Scientist: The target is a DUF3244 domain-containing protein from Rikenellaceae: MKKLLITLILMSVLPATLRGDDNIFREIEIRSVEATTRSLDTTPEASIYKDILSISFDASGICSFYIEDCFGATVYTGAFPANGMEYSYDLSGIGEGLLRLVIVNQRSEYEGYFNL

The starting design is a 65-residue minibinder: SPELLYVYLKYLDAARAIEEGNKEEAEEKILYFQELKRRVESKEVRRTIRLYIVLLNPAFPEQFN

The predicted pose of the binder on its target:
């Protein structure tokens, strides 16, 4: 009885994304635009939560990124240090639908797709 | 999972600091999550930490130019 109540309480206060997110916190599958043999230890990690894009890359230097809509128009740009820290960007107002995230550093270009 | 519970409790403490308006403490606790994320190998725990960072600071202070 007490264990069941505690479990229900924990499940009710945890975000649904903690249990294998389907609809709230969504990871963006990132792949290299060029078919390179992996000489890097990592690739960028990106995710979307509501209208908040979150990006990190454990590499070096400064990365830039842009987001394209389904017509190929750039609707957002930004940059972040590739220091492994997570950086977030508010995408509210850029439009709904399928979007393409492109992340660029001096050595590589990466892409991923997501919906808003 | 003991790791997920630990991270959740740390998230609640960081959220408490934000609710209290203690900006310096809140920033310190968010940086702690950034460091913890880099050390954790479990994809599930890393994903959870990333979510908590977003929840604690949904628009990192300024875009890096």
């Amino acid at each position: 009885m007490k264990k069941l109540l505690i479990t229900l309480i924990l499940m009710s206060v945890l975000p649904a994304t903690l249990r294998g997110d389907d609809n709230i916190f969504r990871e963006i599958e990132i792949r290299s635009v060029e078919a390179t043999t992996r000489s890097l230890d990592t690739t960028p990690e990106a995710s979307i939560y509501k209208d908040i894009l979150s990006i990190s890359f454990d590499a070096s230097g400064i990365c830039s990124f842009y987001i394209e809509d389904c017509f190929g128009a750039t609707v957002y740009t930004g940059a972040f240090p590739a220091n492994g820290m997570e950086y977030s960007y508010d995408l509210s107002g850029i439009g709904e639908g399928l979007l393409r995230l492109v992340i660029v550093n001096q050595r590589s270009e990466y892409e991923g797709y997501f919906n808003l | 999972s003991p790791e997920l519970l630990y991270v959740y409790l740390k998230y609640l403490d960081a959220a408490r600091a934000i609710e209290e308006g203690n900006k310096e403490e809140a920033e310190e606790k968010i940086l702690y999550f950034q460091e913890l994320k880099r050390r954790v190998e479990s994809k599930e725990v890393r994903r959870t930490i990333r979510l908590y960072i977003v929840l604690l600071n949904p628009a990192f202070p300024e875009q890096f130019n």

How does it sit?

Colleague: All structures and outcomes here are computed, not measured. The binder's third helix makes most contacts: Leu51, Val54 and Leu55 lie against target Tyr49, while Arg46 pairs with target Glu45, and Arg50 with target Glu27. From the second helix, Gln34 and Lys37 engage target Glu86. On the first, Tyr8 meets target Val13 and Leu14. Each design is compared with the parent, the best so far.

Scientist: Binder Leu51 touches target Leu18, Phe25 and Tyr49. True or false: L51F is predicted to favor binding.

Colleague: True, and it becomes the parent. The binder repositions, with Phe51 against target Ile24, Phe25 and Tyr49, while Tyr8 leaves target Val13. A larger, flat side chain probably fits this aromatic patch better.

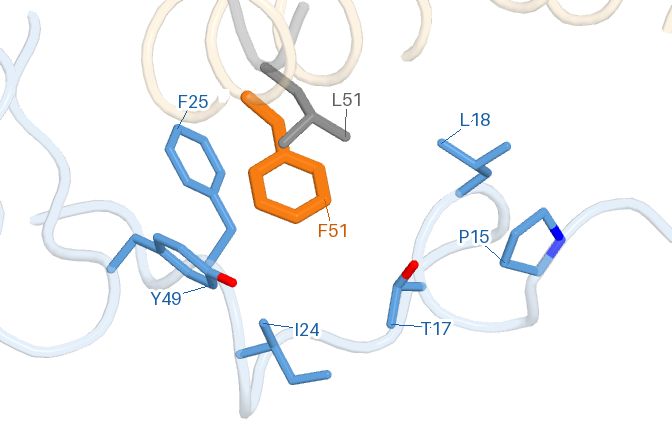
L51F near target Ile24, Phe25 and Tyr49, with the old side chain gray, the new orange and target residues blue. Throughout, dashed lines are the polar contacts of just the one model drawn; only those that persist from model to model count as bonds in the text.

Scientist: Binder Leu56 and Pro58, in the third helix, make no lasting target contact. How does L56I/P58I compare in predicted affinity?

Colleague: It matches the parent closely and is not kept. Ile58 reaches target Tyr49 and Ile52, but Ile56 stays uninvolved. As the binder moves, its Phe64 trades target Phe80 and Pro81 for Ile52 and Ser88, so gains and losses may cancel.

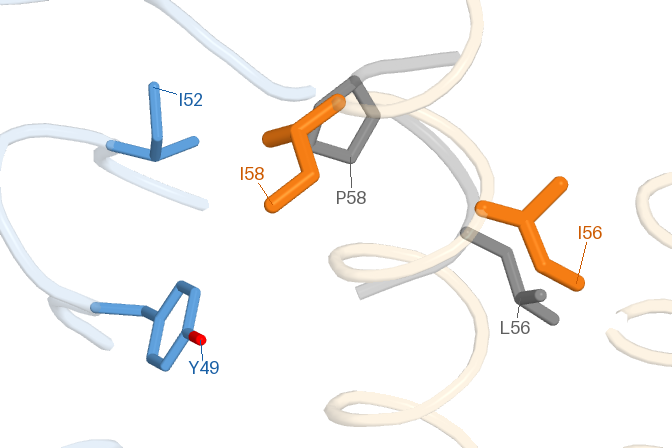
L56I/P58I with target Tyr49 and Ile52.

Scientist: Binder Gln34 touches target Met85 and hydrogen-bonds to the Glu86 backbone; Pro61 has no regular partner. Is Q34H/P61K a poorer predicted binder?

Colleague: Yes, far poorer. No reliable arrangement of the complex emerges, so contacts cannot tell us which substitution matters.

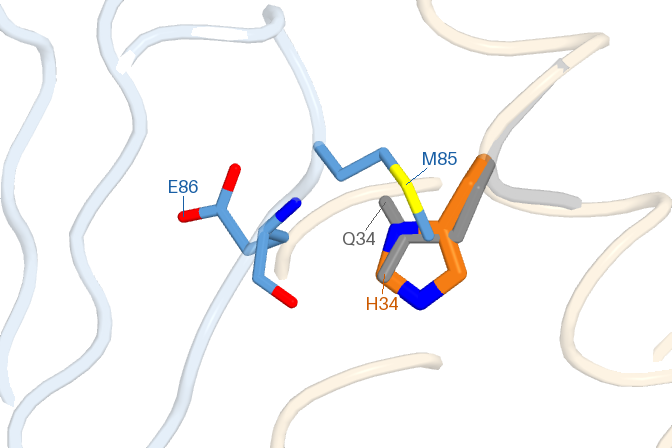
Q34H overlaid on the parent's pose, beside target Met85 and Glu86.

Scientist: Binder Phe33, in the second helix, doesn't consistently touch the target. Following F33L, how does modelled binding compare?

Colleague: It is comparable, and the parent stays. Leu33 also lacks a partner, which probably explains the tolerance.

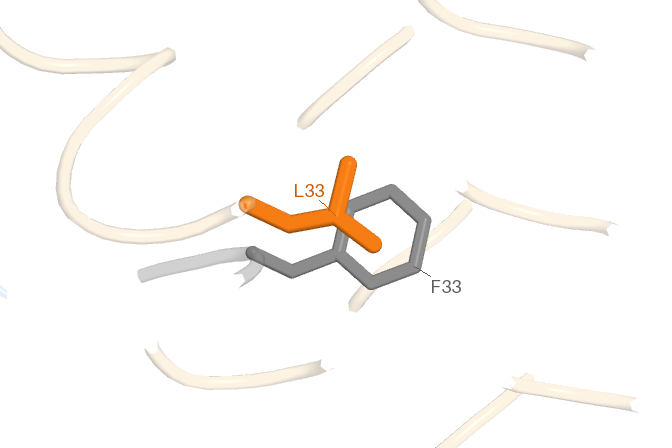
F33L, with no target residue close enough to draw.

Scientist: Now that substitution comes with a change to binder Gln34, the neighbor of target Met85 and Glu86. True or false: F33L/Q34H is predicted to favor binding.

Colleague: False; it is predicted to disfavor binding heavily, and the binder cannot be placed with confidence. Since F33L alone is neutral, suspicion falls on His34 in this setting, or on the combination.

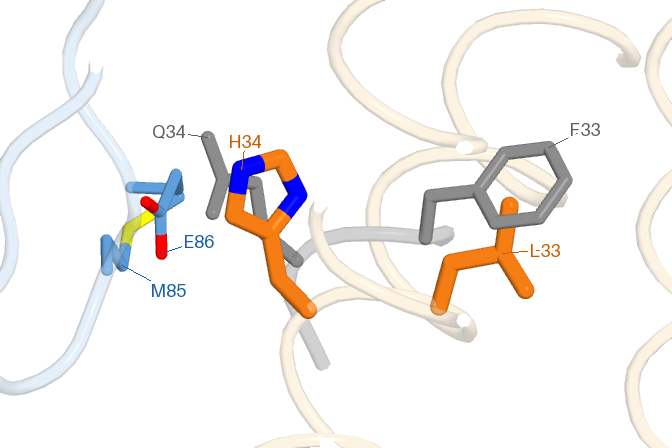
F33L/Q34H with target Met85 and Glu86.

Scientist: Binder Leu4 has no lasting contact, Phe51 sits in the aromatic patch, and Tyr52 touches target Leu18. I would like to know how L4Y/F51N/Y52L compares in predicted affinity.

Colleague: It falls short. Asn51 retains only target Phe25, Leu52 meets target Leu14, and Tyr4 finds nothing. The binder moves, and its Arg46 loses the salt bridge to target Glu45. A small polar residue plausibly covers the patch poorly, though position 51 is not isolated here.

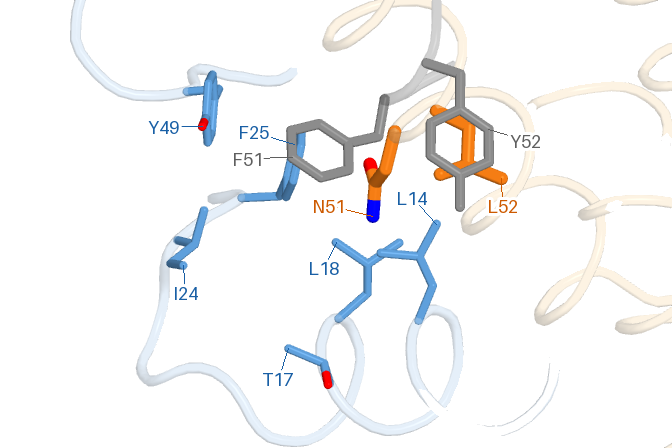
F51N/Y52L with target Leu14, Leu18, Ile24, Phe25 and Tyr49.

Scientist: Binder Arg46 pairs with target Glu45, and Phe64 rests against target Ile62, Phe80 and Pro81. Is R46L/F64Y a poorer predicted binder?

Colleague: Yes, by a wide margin, with no dependable docking. Leucine cannot form that salt bridge, and tyrosine adds a hydroxyl at a nonpolar contact. Either could be responsible.

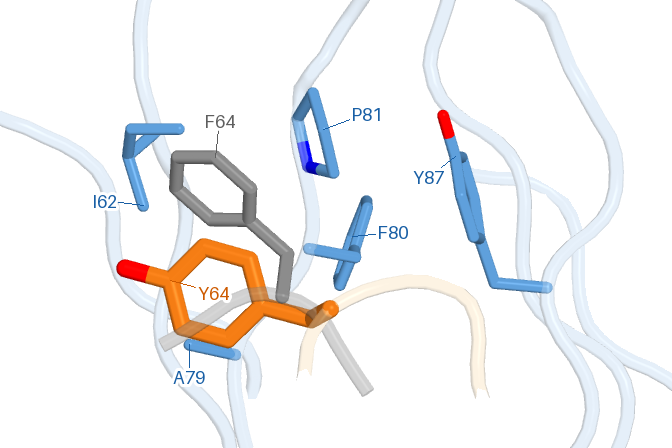
F64Y with target Ile62, Phe80 and Pro81.

Scientist: Binder Gln34 still contacts target Met85 and Glu86, and Pro58 has no partner. Following Q34H/P58I, how does modelled binding compare?

Colleague: It is better, giving a new parent. His34 preserves glutamine's contacts, including the backbone hydrogen bond, and Ile58 lies against target Tyr49 and Ile52. In the adjusted pose, binder Arg47 pairs with target Glu27, and Asn57 bonds to the target's Glu86 backbone. Removing proline may also regularize the helix. Neither substitution helps in its earlier combinations, so the benefit seems to depend on context.

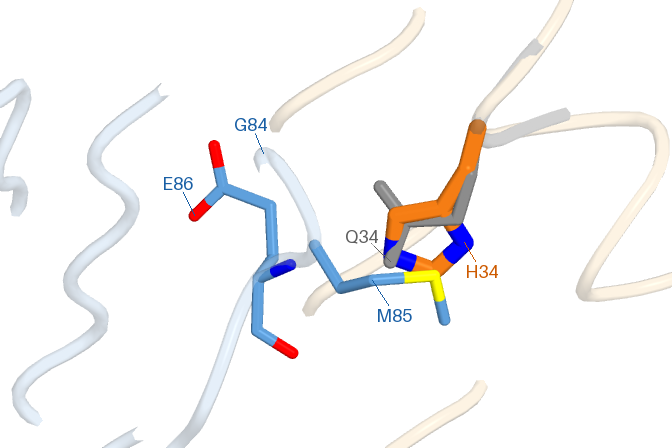
Q34H near target Gly84, Met85 and Glu86, with the old binder overlaid on the new pose.

Scientist: Binder Glu19, in the first helix, touches target Met1, Lys2 and Leu5. Leu55 touches target Tyr49, and Gln63 has no partner. True or false: E19R/L55H/Q63E is predicted to favor binding.

Colleague: False; predicted binding is much worse. Arg19 meets target Lys3 and Thr7, His55 touches target Val13 and hydrogen-bonds to Tyr49, and Glu63 stays free. The binder moves, and its Arg47 loses target Glu27. Arginine near lysines, or a polar ring replacing leucine, could outweigh the new bond.

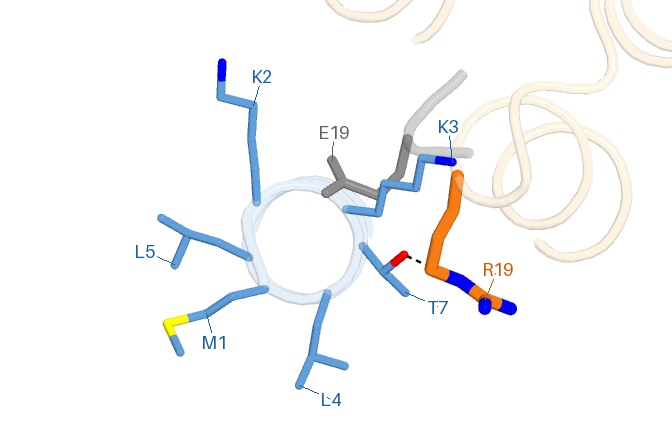
E19R with target Met1, Lys2, Lys3, Leu5 and Thr7.

Scientist: Binder Tyr11 and Ala59 lack persistent contacts. Where does Y11R/A59V stand in predicted affinity?

Colleague: Below the parent. Arg11 bonds to the backbone of target Leu10, and Val59 touches target Ile6 and Ile9, while binder Phe51 trades target Ile24 for Val13. These contacts don't clearly explain the decline.

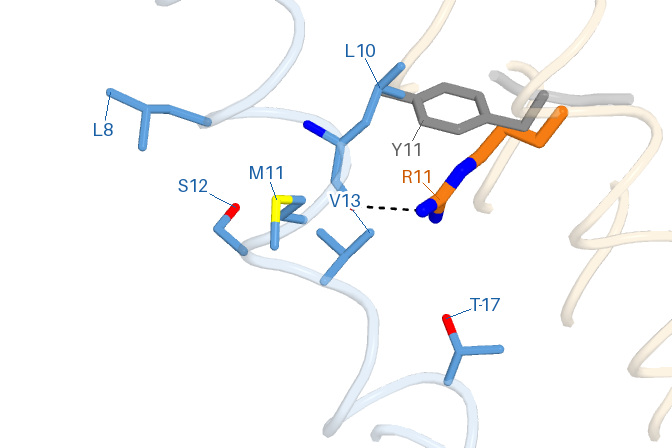
Y11R with target Leu10, Met11 and Val13.

Scientist: Binder Glu19 meets the target's N-terminus, Arg47 binds the target's Phe25 backbone and Glu27, and Ile58 touches target Tyr49 and Ile52. Is E19L/R47Y/I58P a poorer predicted binder?

Colleague: Yes, far poorer, without a trustworthy pose. Tyrosine cannot replace arginine's charge, and restoring proline leaves His34 without Ile58, as in the earlier designs that fare badly. Both explanations are plausible, and Leu19 may contribute too.

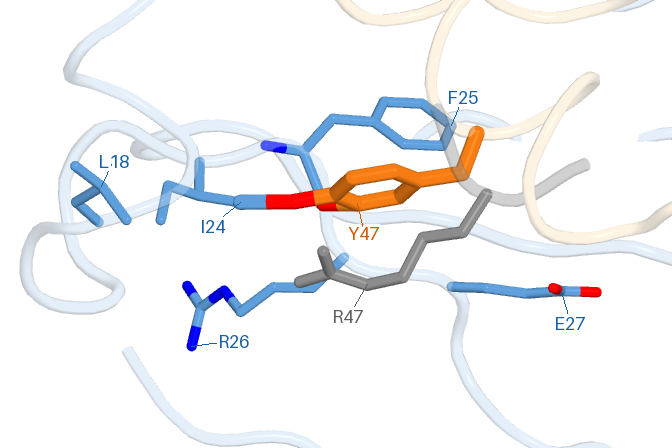
R47Y with target Phe25, Arg26 and Glu27.

Scientist: Binder Tyr11 has no regular partner, and Glu19 bonds to the backbone of target Lys2. Following Y11M/E19D, how does modelled binding compare?

Colleague: It is comparable, so the parent stays. Met11 remains free, Asp19 touches target Lys2 and Ile6, and binder Arg47 adds a bond to the backbone of target Asp22. Keeping the negative charge at 19 may make this a mild change.

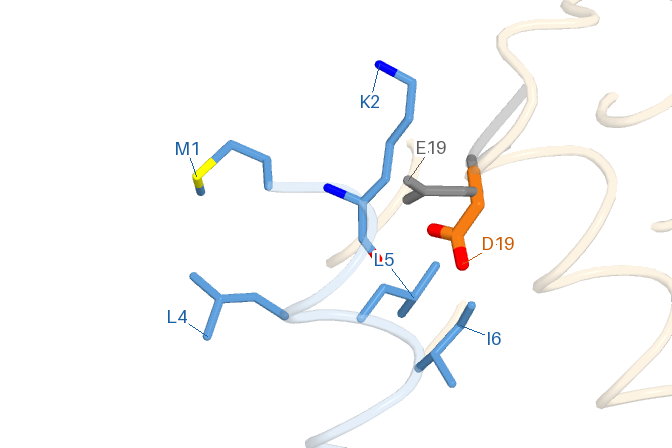
E19D with target Met1, Lys2, Leu5 and Ile6.

Scientist: Besides Glu19 at the target's N-terminus, the binder has Tyr52 grazing target Pro15 and Leu18, and Asn65 free at its tail. True or false: E19N/Y52W/N65E is predicted to favor binding.

Colleague: True, and all three are carried forward. Asn19 touches target Lys3, Trp52 only brushes target Leu14 and Thr17, and Glu65 has no lasting partner. Such sparse contacts don't explain the gain or single out a substitution.

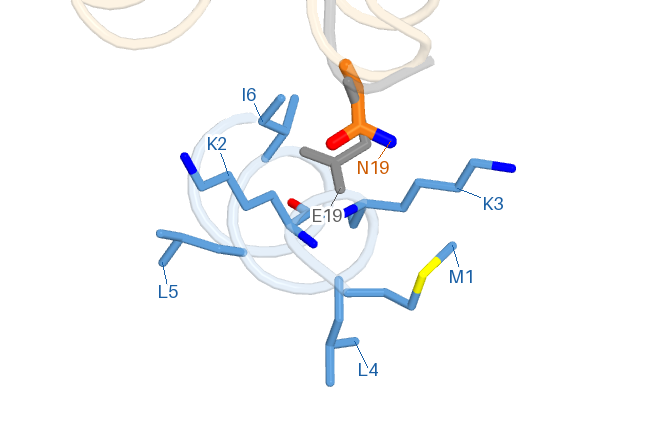
E19N with target Met1, Lys2, Lys3 and Leu5.

Scientist: Binder Arg50 forms salt bridges with target Glu27, Glu45 and Glu86. Asn57 hydrogen-bonds to target Ser88 and the Glu86 backbone. How does R50H/N57R compare in predicted affinity?

Colleague: It falls far short, and no convincing complex forms in the model. Histidine is shorter and mostly neutral, so it probably cannot span those acids, while arginine may be too long for asparagine's place. Their effects cannot be separated.

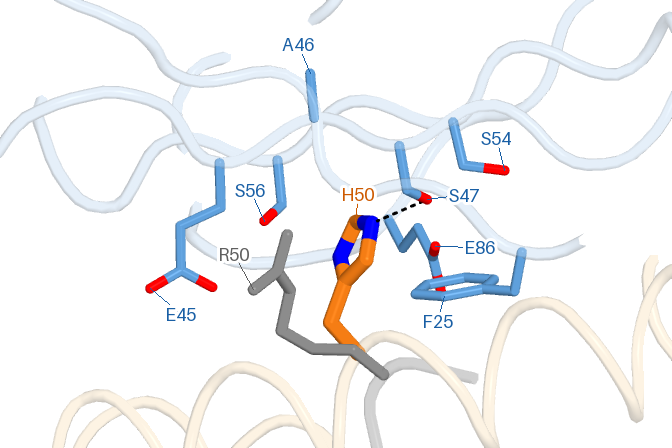
R50H with target Glu27, Glu45, Ala46 and Glu86.

Scientist: Binder Tyr8 touches target Leu14, Arg46 pairs with target Glu45, and Phe51 meets target Phe25 and Tyr49. Is Y8F/R46H/F51G a poorer predicted binder?

Colleague: Yes, much poorer. Phe8 only grazes target Ser12, and His46 has a hydrogen bond to target Glu45 in place of the salt bridge. Gly51 scarcely reaches target Pro15 and Phe25. Glycine likely leaves the aromatic patch uncovered and loosens the helix, although the other losses may count too.

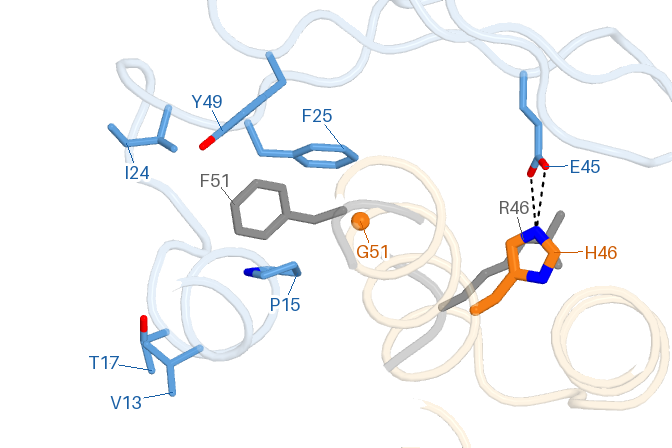
R46H/F51G with target Pro15, Phe25, Glu45 and Tyr49.

Scientist: Binder Leu31 touches target Met85, Trp52 brushes target Leu14 and Thr17, and Ile53 lies against target Glu86. Following L31R/W52H/I53T, how does modelled binding compare?

Colleague: It is far worse. Arg31 and Thr53 keep the same partners, His52 has none, and binder Arg50 loses its salt bridge to target Glu86. Every substitution is more polar, which may weaken packing at the interface or within the binder.

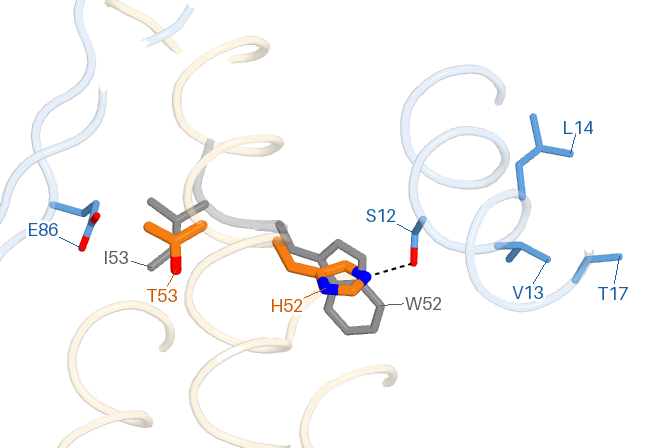
W52H/I53T with target Leu14, Thr17 and Glu86.

Scientist: Binder His34 touches target Met85 and bonds to the Glu86 backbone. True or false: H34T is predicted to favor binding.

Colleague: False; predicted binding drops sharply despite new contacts elsewhere. Thr34 still touches target Met85, but the hydrogen bond is gone. Glutamine and histidine can both make it, so threonine is probably too short.

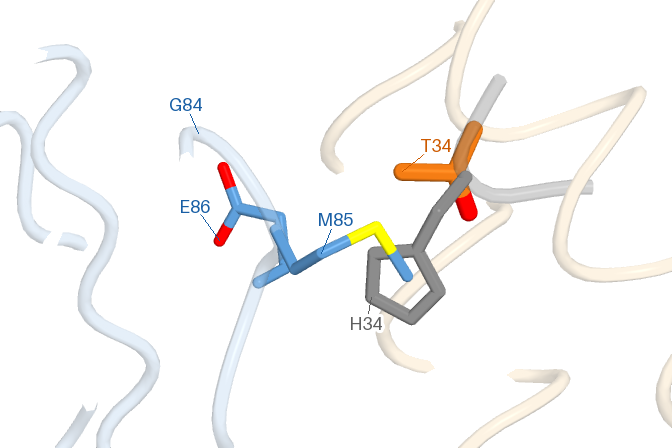
H34T with target Gly84, Met85 and Glu86.

Scientist: Binder Glu20, in the first helix, only skims target Lys3. Where does E20K stand in predicted affinity?

Colleague: Level with the parent, which stays. Lys20 makes no persistent contact, so this position is probably too peripheral for its charge to matter.

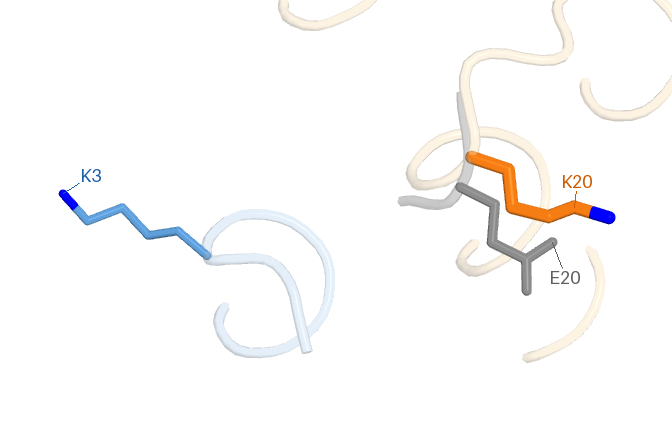
E20K with target Lys3.

Scientist: Which design is best overall, and what does this target want?

Colleague: The best carries E19N/Q34H/L51F/Y52W/P58I/N65E. It has a confidently modelled interface and is predicted to bind far better than the start: SPELLYVYLKYLDAARAINEGNKEEAEEKILYFHELKRRVESKEVRRTIRFWIVLLNIAFPEQFE

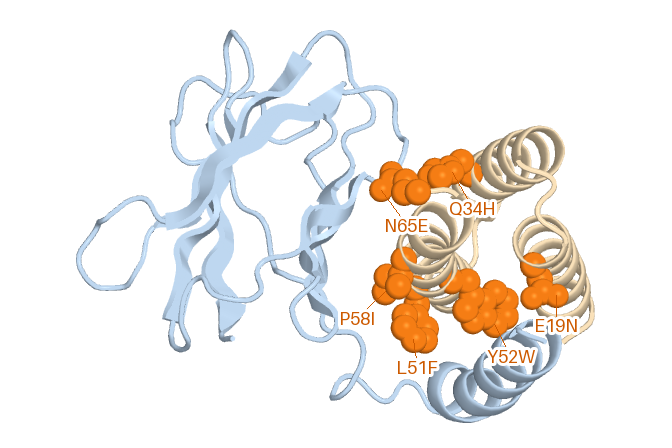
The final complex, with the target pale blue, the binder pale orange and side chains that differ from the start as orange spheres.

Colleague: The predictions favor a nonpolar face on the binder's third helix: phenylalanine at 51 against target Phe25 and Tyr49, with Val54, Leu55 and Ile58 also covering Tyr49. Alongside it, they favor long, positive side chains, Arg46, Arg47 and Arg50, facing target Glu27, Glu45 and Glu86. Designs replacing these arginines all fare badly, though each has other substitutions too.

Around target Met85 and Glu86, they favor a hydrogen-bond donor at binder position 34 long enough to reach the backbone, with histidine succeeding only alongside Ile58. Binder Lys37 and Asn57 add polar contacts there, and Leu31 and Ile53 provide packing. Binder positions 20 and 33 tolerate the changes tried.

The predictions argue against shortening 34 to threonine, putting a small or polar residue at 51, removing the arginines' charge, or making the nonpolar contacts more polar. Extra contacts with the target's N-terminal stretch do not reliably improve predicted binding.